User: The target is a dodecin domain-containing protein. Everything here, structures and binding verdicts alike, is computed by models and has not been measured.
Target sequence: MTAVKVVKVLGTSAESWDDAADEAVREASKTIDDIRGVEVEDQTAKVEDGEVTEYRATVEVAFPVHEEQHAQ
Starting binder sequence: SEEEFDEDDEEWLEYFRERFEQLIEEHEELAEAVKKSKNPRVKEKYDRLQEILEAGKKSDDPTILARLLVKGQVLAREIKALIAS

Predicted starting complex, target first:
Amino acid sequence: MTAVKVVKVLGTSAESWDDAADEAVREASKTIDDIRGVEVEDQTAKVEDGEVTEYRATVEVAFPVHEEQHAQ
Amino acid sequence: SEEEFDEDDEEWLEYFRERFEQLIEEHEELAEAVKKSKNPRVKEKYDRLQEILEAGKKSDDPTILARLLVKGQVLAREIKALIAS
């Protein structure tokens, strides 16, 4: 039996929330080789002077935790 | 039997397949409301969601599927929000 860890990753984009969510998973993949589940938890925005200047997506990323996961 | 893929890989691929099937169903359920919407951003996002779903059918790489899935989830939520506004 392999434990599954879930972490929250914040991604950002100047363009859109779907690009922000993609960035979150891309960033997670740099240190997690074996992403086995994802879920968009939240969408927020940075607002300056009444305008959205940054889209933000929080993604929960699930992955197994065992020796090969920690070899990096 | 081929030993390159074990039971863990099969379970996680089934997870992504199920999530994409759910997203395909949501996309189909939105079709009528999207057609009636006067907001051009709704149709643009609907079409992008279609592209995401088609790309998901062509991949068996878990990282690519995860990236496509989160993009699709966001697009579906945004379409719903724009239609409701």
The first mutant has three mutations on the binder's third helix: threonine 63 to glutamine, arginine 77 to glutamate and glutamate 78 to aspartate. How does it compare with the starting design?

Advisor: Its predicted affinity is far lower, so the starting design remains the current lead. In the lead, Thr63 only grazes the target's Ser29, while Arg77 skims the stretch from Val40 to Gln43. Glu78 lies against the target's Trp17, though close to the like-charged Asp18. In the mutant, Gln63 reaches Ile35 and Glu77 brushes only Gln43. Asp78 loses Trp17 and hydrogen-bonds to Gln43, still near Asp18. The whole binder also shifts on the target, so the contacts don't show which mutation matters most.

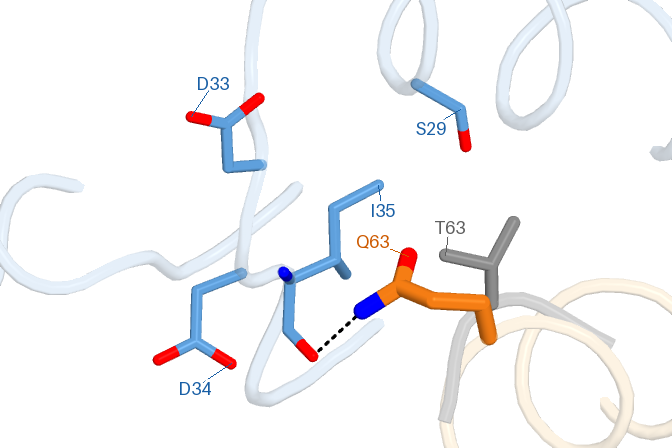
Threonine 63 to glutamine, near the target's Ser29, Asp33, Asp34 and Ile35; the old side chain is gray, the new one orange and the target's residues blue. These views use one predicted model apiece and draw its polar contacts as dashes; only those that persist from model to model count as bonds in the text.

User: Now a single mutation on the first helix, tyrosine 15 to tryptophan. What does that do?

Advisor: This mutant is predicted to strengthen binding, and it becomes the current lead. Tyr15 rests on the target's Gly37 and hydrogen-bonds to the backbone of Val38, on a strand. Trp15 gives up that hydrogen bond but stays against Gly37, and Thr63 now touches Ser29. A plausible reason is that the larger aromatic surface more than repays the lost hydrogen bond.

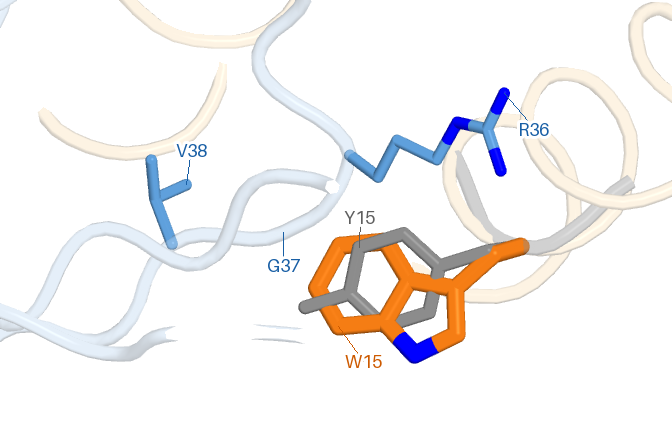
Tyrosine 15 to tryptophan, beside the target's Arg36, Gly37 and Val38.

User: With Trp15 in place, consider lysine 71 to arginine on the third helix.

Advisor: By the model, it is about as likely to bind as the current lead, which stays unchanged. Lys71 faces an acidic patch on a target helix, forming salt bridges with Asp18 and Asp19 and lying against Asp22. Arg71 keeps those partners and adds a salt bridge with Asp22. Both side chains are positive, which probably explains why either one serves here.

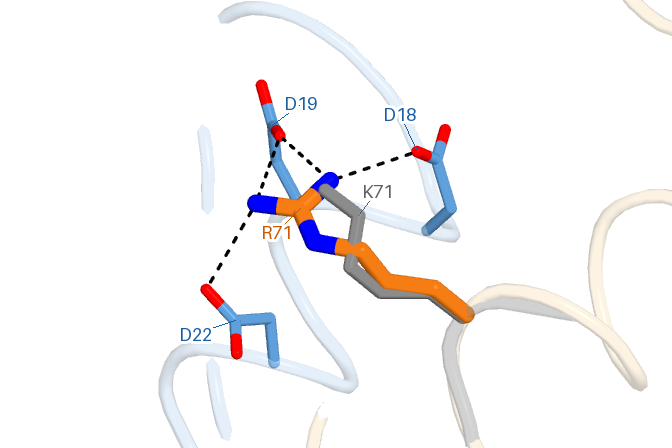
Lysine 71 to arginine, facing the target's Asp18, Asp19 and Asp22.

User: The next mutant combines tryptophan 12 to aspartate on the first helix with arginine 67 to glutamine and leucine 75 to histidine on the third. What is the prediction?

Advisor: It is expected to be a much weaker binder, so the Trp15 design stays in front. Trp12 lies on the target's Arg36. Asp12 forms a salt bridge with that arginine but comes close to Asp34, which is also negative. Arg67 packs among Asp22, Val25 and Arg26 and pairs with Asp22; Gln67 keeps only a hydrogen bond to Asp22 and contact with Val25. His75, like Leu75, touches Asp18. Elsewhere, Arg48 and Lys71 lose their salt bridges with Asp18. Weaker charge pairing with the acidic helix may contribute, but the three mutations can't be separated.

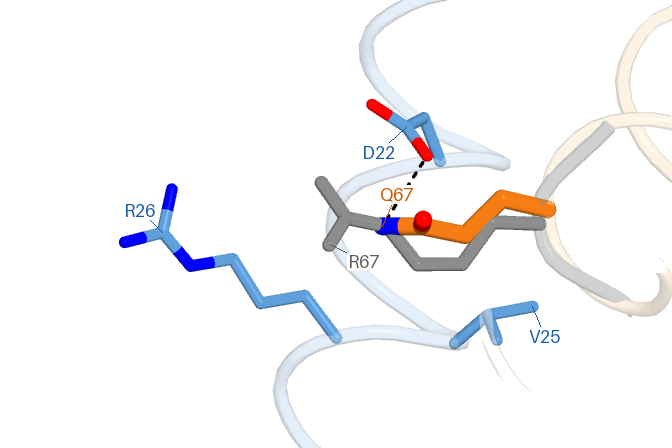
Arginine 67 to glutamine, near the target's Asp22, Val25 and Arg26.

User: What about glutamate 10 to lysine, lysine 71 to arginine and arginine 77 to lysine, all together?

Advisor: Predicted affinity is about level with the current lead, and none of the three is carried forward. Residue 10 has no steady contact with the target before or after. Arg71 again pairs with Asp18, Asp19 and Asp22. Arg77 hydrogen-bonds to the backbone of the target's Val40, whereas Lys77 merely grazes Gln43. That lost hydrogen bond seems to cost little in this combination.

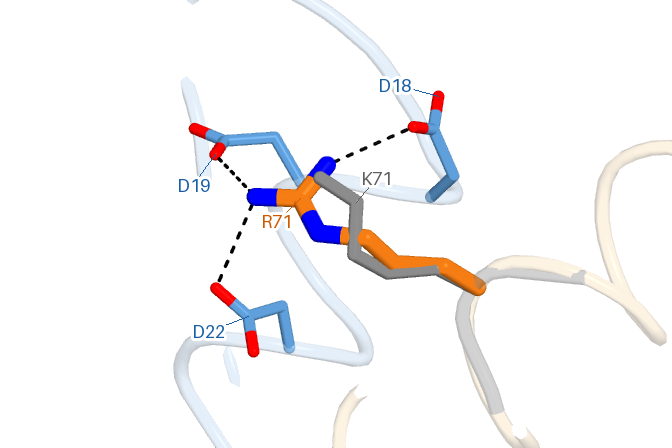
Lysine 71 to arginine in the triple mutant, with the target's Asp18, Asp19 and Asp22.

User: Valine 74 to alanine, alone, trims a side chain on the third helix. Does the prediction move?

Advisor: Hardly: the mutant is expected to bind about as strongly as the current lead, which is kept. Val74 touches the target's Trp17, Asp18, Val40 and Gln43; the smaller Ala74 retains only Trp17 and Asp18. Meanwhile, Val70 gains contact with Val59, and Gln73 packs on Val40 and hydrogen-bonds to its backbone. Thr63 lets go of Ser29. The neighbors' new contacts may make up for the lost bulk.

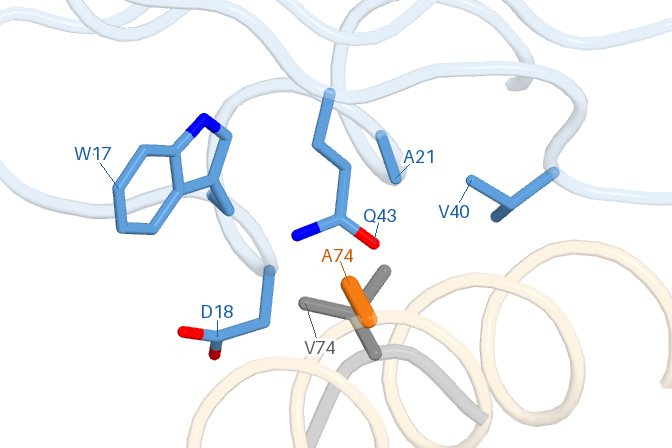
Valine 74 to alanine, among the target's Trp17, Asp18, Ala21, Val40 and Gln43.

User: Another single mutation on that helix goes the other way in size: alanine 66 to leucine.

Advisor: The model makes this mutant far less likely to bind, so Ala66 stays. Ala66 sits against the target's Val38. Leu66 keeps that contact and adds Ile35, but Phe16, on the first helix, loses its place on Arg36. The extra contact is greasy, yet the longer side chain is probably too large for the space.

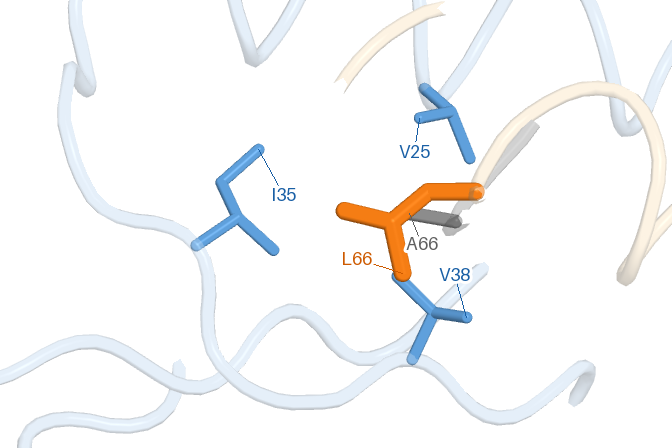
Alanine 66 to leucine, near the target's Val25, Ile35 and Val38.

User: Next come tryptophan 12 to tyrosine, alanine 66 to glycine and arginine 67 to isoleucine in one mutant.

Advisor: These mutations are together predicted to weaken binding severely, and the lead is unchanged. It has Trp12 on the target's Arg36, Ala66 on Val38, and Arg67 paired with Asp22 while touching Val25 and Arg26. The model can't settle on a reliable arrangement for the mutant, so its new contacts can't be read. Isoleucine has no charge to pair with Asp22, which may hurt, but the blame can't be divided among the three.

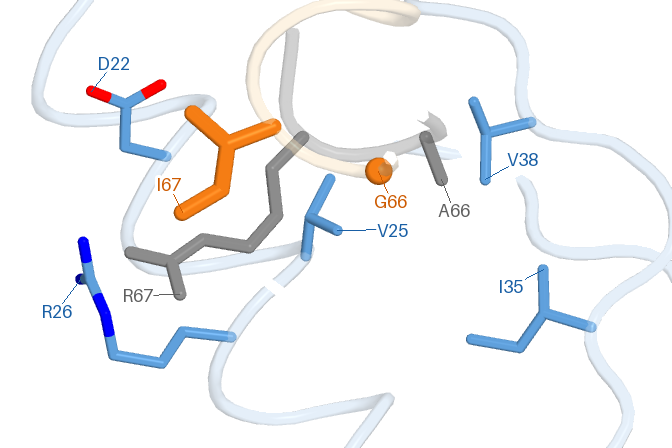
Arginine 67 to isoleucine and alanine 66 to glycine, around the target's Asp22, Val25, Arg26, Ile35 and Val38.

User: Position 12 comes up again, as tryptophan 12 to threonine, joined by lysine 71 to arginine and arginine 77 to lysine. How does this one fare?

Advisor: It is predicted to strengthen binding and becomes the current lead, so Thr12, Arg71 and Lys77 now join Trp15. Thr12 still touches the target's Arg36, with a much smaller side chain. Arg71 pairs with Asp18, Asp19 and Asp22, while Lys77 loses the hydrogen bond to Val40's backbone and Thr63 loses Ser29. The contacts don't explain the gain. Since the same changes at 71 and 77 made no clear difference alongside lysine 10, threonine 12 is the likelier source, though it was never tried alone.

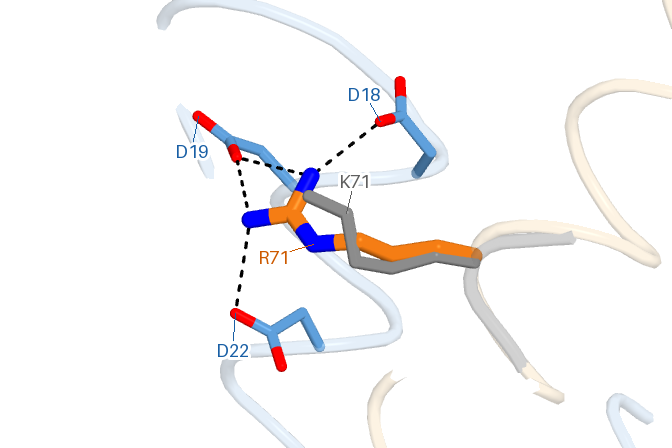
Lysine 71 to arginine in this triple mutant, with the target's Asp18, Asp19 and Asp22.

User: On this new lead, what does proline 62 to phenylalanine do, near the start of the third helix?

Advisor: Nothing clear: predicted affinity is about the same, and Pro62 is kept. Pro62 only skims the target's Ile35, whereas Phe62 lies on Arg36. Asp9, on the first helix, also gains a salt bridge with Arg36. Added contact at this edge of the interface apparently buys little.

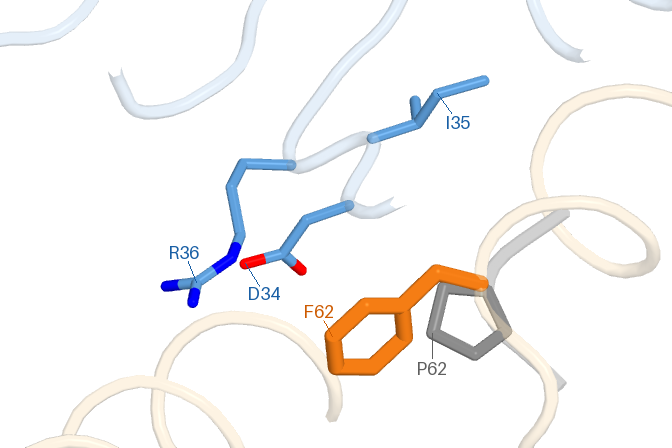
Proline 62 to phenylalanine, near the target's Asp34, Ile35 and Arg36.

User: Now aspartate 8 to proline, valine 70 to proline and leucine 75 to arginine.

Advisor: This triple mutant is expected to be a far weaker binder, so the lead holds. There, Asp8 grazes the target's Arg36, Val70 nestles among Ala21, Val25, Val38 and Val40, and Leu75 touches Asp18. No dependable placement emerges for the mutant. Proline generally disrupts a helix, and position 70 lies within one, so that is a reasonable suspect, though not an isolated one.

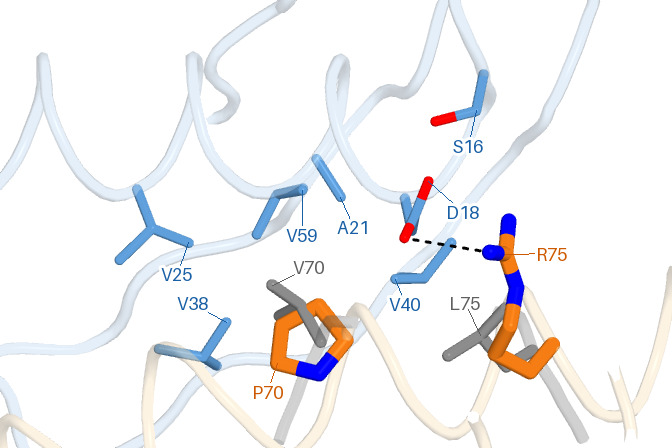
Valine 70 to proline and leucine 75 to arginine, near the target's Ser16, Asp18, Ala21, Val25, Val38, Val40 and Val59.

User: What if glutamate 11 becomes aspartate, threonine 12 becomes methionine and arginine 71 becomes phenylalanine?

Advisor: Predicted affinity is much lower, and the lead stays as it is. Glu11 has no steady contact to lose, and Thr12 touches the target's Arg36. Arg71 holds salt bridges with Asp18, Asp19 and Asp22. The mutant's pose is too uncertain to read. Phenylalanine can't form those salt bridges, which probably matters, but methionine 12 may share the blame.

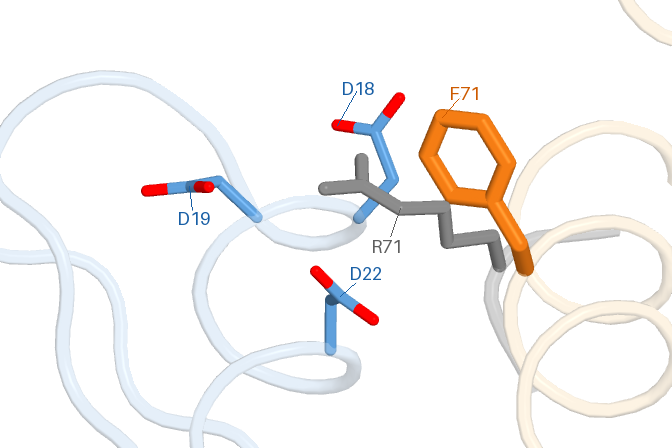
Arginine 71 to phenylalanine, facing the target's Asp18, Asp19 and Asp22.

User: Alanine 66 to histidine is a single mutation at a position seen before. What does the model say?

Advisor: It says the mutant is far less likely to bind, and Ala66 is retained. The lead's alanine sits against the target's Val38; with histidine, the model finds no trustworthy pose. As with leucine, the likely problem is size, and this time no other mutation clouds the comparison.

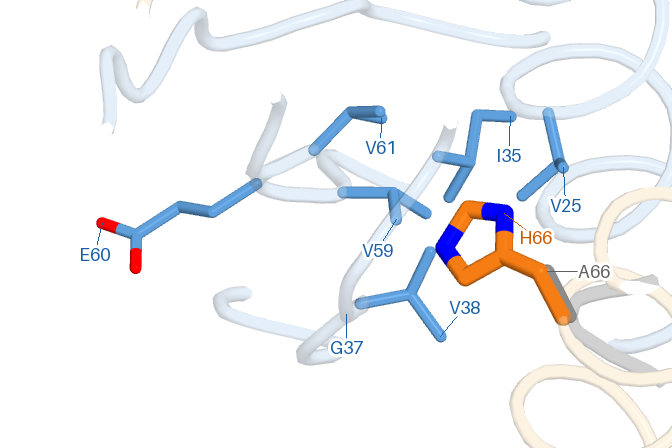
Alanine 66 to histidine, laid onto the earlier design's pose, near the target's Val25, Ile35, Gly37, Val38, Val59, Glu60 and Val61.

User: Next, arginine 48 to glutamate on the second helix, with valine 74 to alanine and glutamate 78 to arginine on the third.

Advisor: Together they are predicted to weaken binding greatly, so none is adopted. Arg48 grazes the target's Asp18, while Glu48 puts a second negative charge beside it. Ala74 keeps Asp18 but loses Trp17, Val40 and Gln43. Arg78 stays on Trp17 but loses Glu78's hydrogen bond to Gln43. Asp8, Leu69 and Gln73 gain contacts that don't rescue the design. Alanine 74 alone was tolerated earlier, so repulsion at position 48 is a fair suspicion, but arginine 78 can't be ruled out.

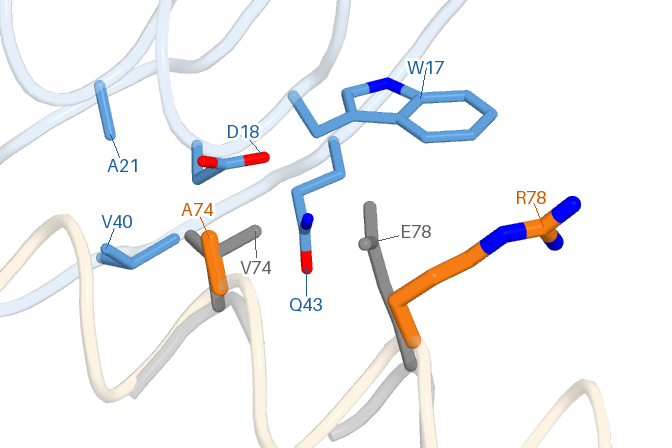
Valine 74 to alanine and glutamate 78 to arginine, by the target's Trp17, Asp18, Ala21, Val40 and Gln43.

User: And threonine 12 back to tryptophan, with threonine 63 to histidine and leucine 75 to tryptophan?

Advisor: This mutant is expected to be a much weaker binder, and the lead remains. Trp12 touches the target's Arg36, just as Thr12 does. His63 packs on Ser29, Asp33 and Ile35 and hydrogen-bonds to Ser29 and to Asp33's backbone. Trp75 adds a hydrogen bond to Asp18. In exchange, Arg71 no longer packs on Asp19, and Glu78 leaves Trp17. Those losses look too small to explain so large a drop, so the cause stays open.

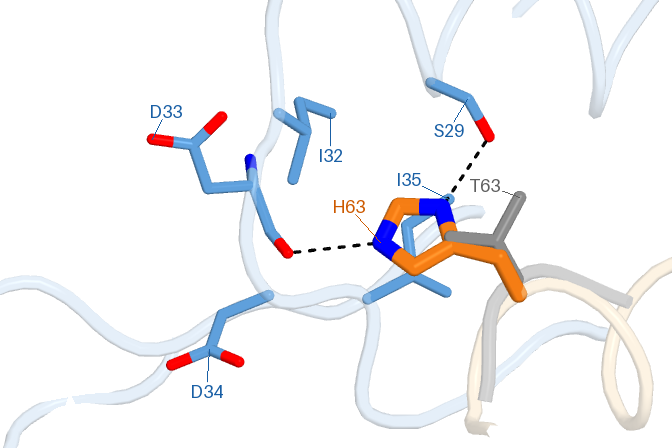
Threonine 63 to histidine, near the target's Ser29, Ile32, Asp33, Asp34 and Ile35.

User: Consider aspartate 8 to glutamate, arginine 19 to lysine and glutamate 78 to serine.

Advisor: The model sees about the same likelihood of binding, so the lead is not replaced. Asp8 barely reaches the target's Arg36; Glu8, one carbon longer, packs on it and forms a salt bridge. Residue 19 has no steady contact either way. Ser78 loses everything Glu78 had: Trp17, the hydrogen bond to Gln43 and the uneasy closeness to Asp18. The gain at position 8 may offset the loss at 78.

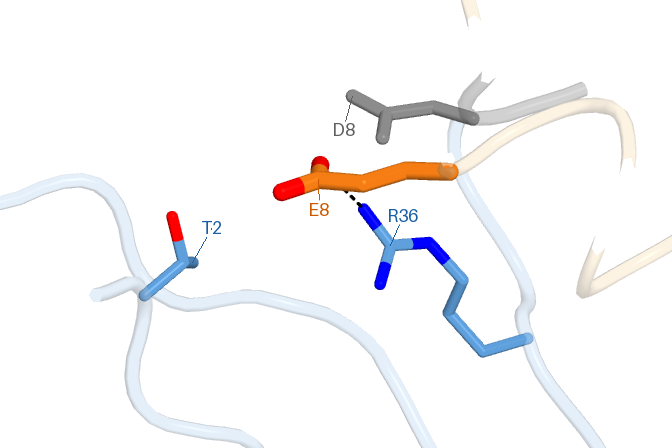
Aspartate 8 to glutamate, beside the target's Thr2 and Arg36.

User: What about aspartate 8 to tyrosine, valine 70 to tyrosine and valine 74 to isoleucine?

Advisor: Binding is predicted to weaken sharply, and the lead stands. It has Val70 among the target's Ala21, Val25, Val38 and Val40, with Val74 against Trp17, Asp18, Val40 and Gln43. The mutant has no reliable pose. Tyrosine 70 is probably too bulky for its greasy surroundings, but the other two mutations were present as well.

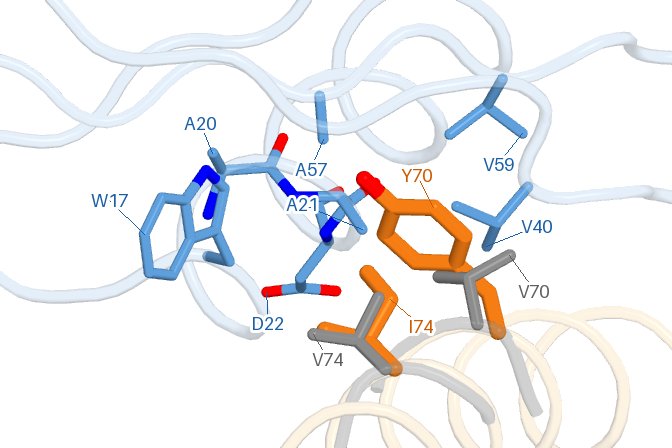
Valine 70 to tyrosine and valine 74 to isoleucine, laid onto the earlier design's pose, near the target's Trp17, Ala20, Ala21, Asp22, Val40, Ala57 and Val59.

User: Which design is best overall, then?

Advisor: It is the lead carrying Trp15, Thr12, Arg71 and Lys77, and its predicted affinity is far higher than the starting design's.
Final binder sequence: SEEEFDEDDEETLEWFRERFEQLIEEHEELAEAVKKSKNPRVKEKYDRLQEILEAGKKSDDPTILARLLVRGQVLAKEIKALIAS

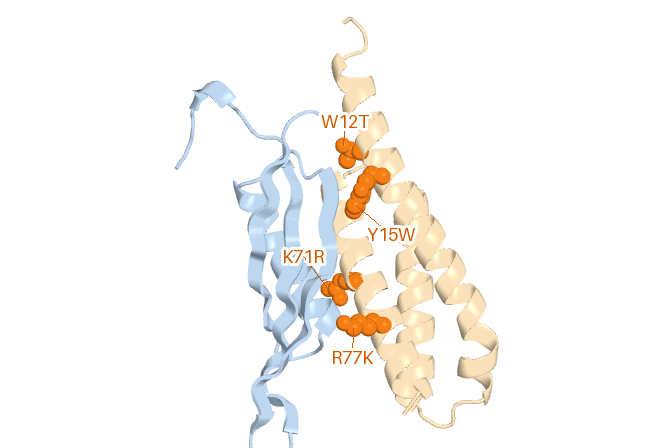
The whole final complex, with the target pale blue, the binder pale orange and the side chains that differ from the start shown as orange spheres.

User: So what does this target want from a binder?

Advisor: The predictions favor a third helix that sets a greasy stripe beside positive charge. Val70 fills the space among the target's Ala21, Val25, Val38 and Val40, and both replacements tried there, proline and tyrosine, came in failing combinations. Position 66, against Val38, is the clearest case for a small side chain: leucine and histidine each failed alone. Position 74 is more forgiving, since alanine alone was tolerated.

The target's Asp18, Asp19 and Asp22 call for positive partners. Lysine and arginine both suit position 71, and Arg67 pairs with Asp22. Losing the charge at either position coincided with large predicted losses, though always alongside other mutations. Negative charge at position 48 is best avoided on the same tentative grounds. Leu75 also looks worth keeping: histidine, arginine and tryptophan all appeared in much weaker mutants, never alone.

On the first helix, a broad aromatic at position 15 is favored over Gly37 and Val38, with tryptophan better than tyrosine. Threonine appears to suit position 12, near Arg36, although that rests on a combination. Finally, extra contacts are no guarantee: leucine 66 and histidine 63 both gained some in mutants predicted to bind far worse.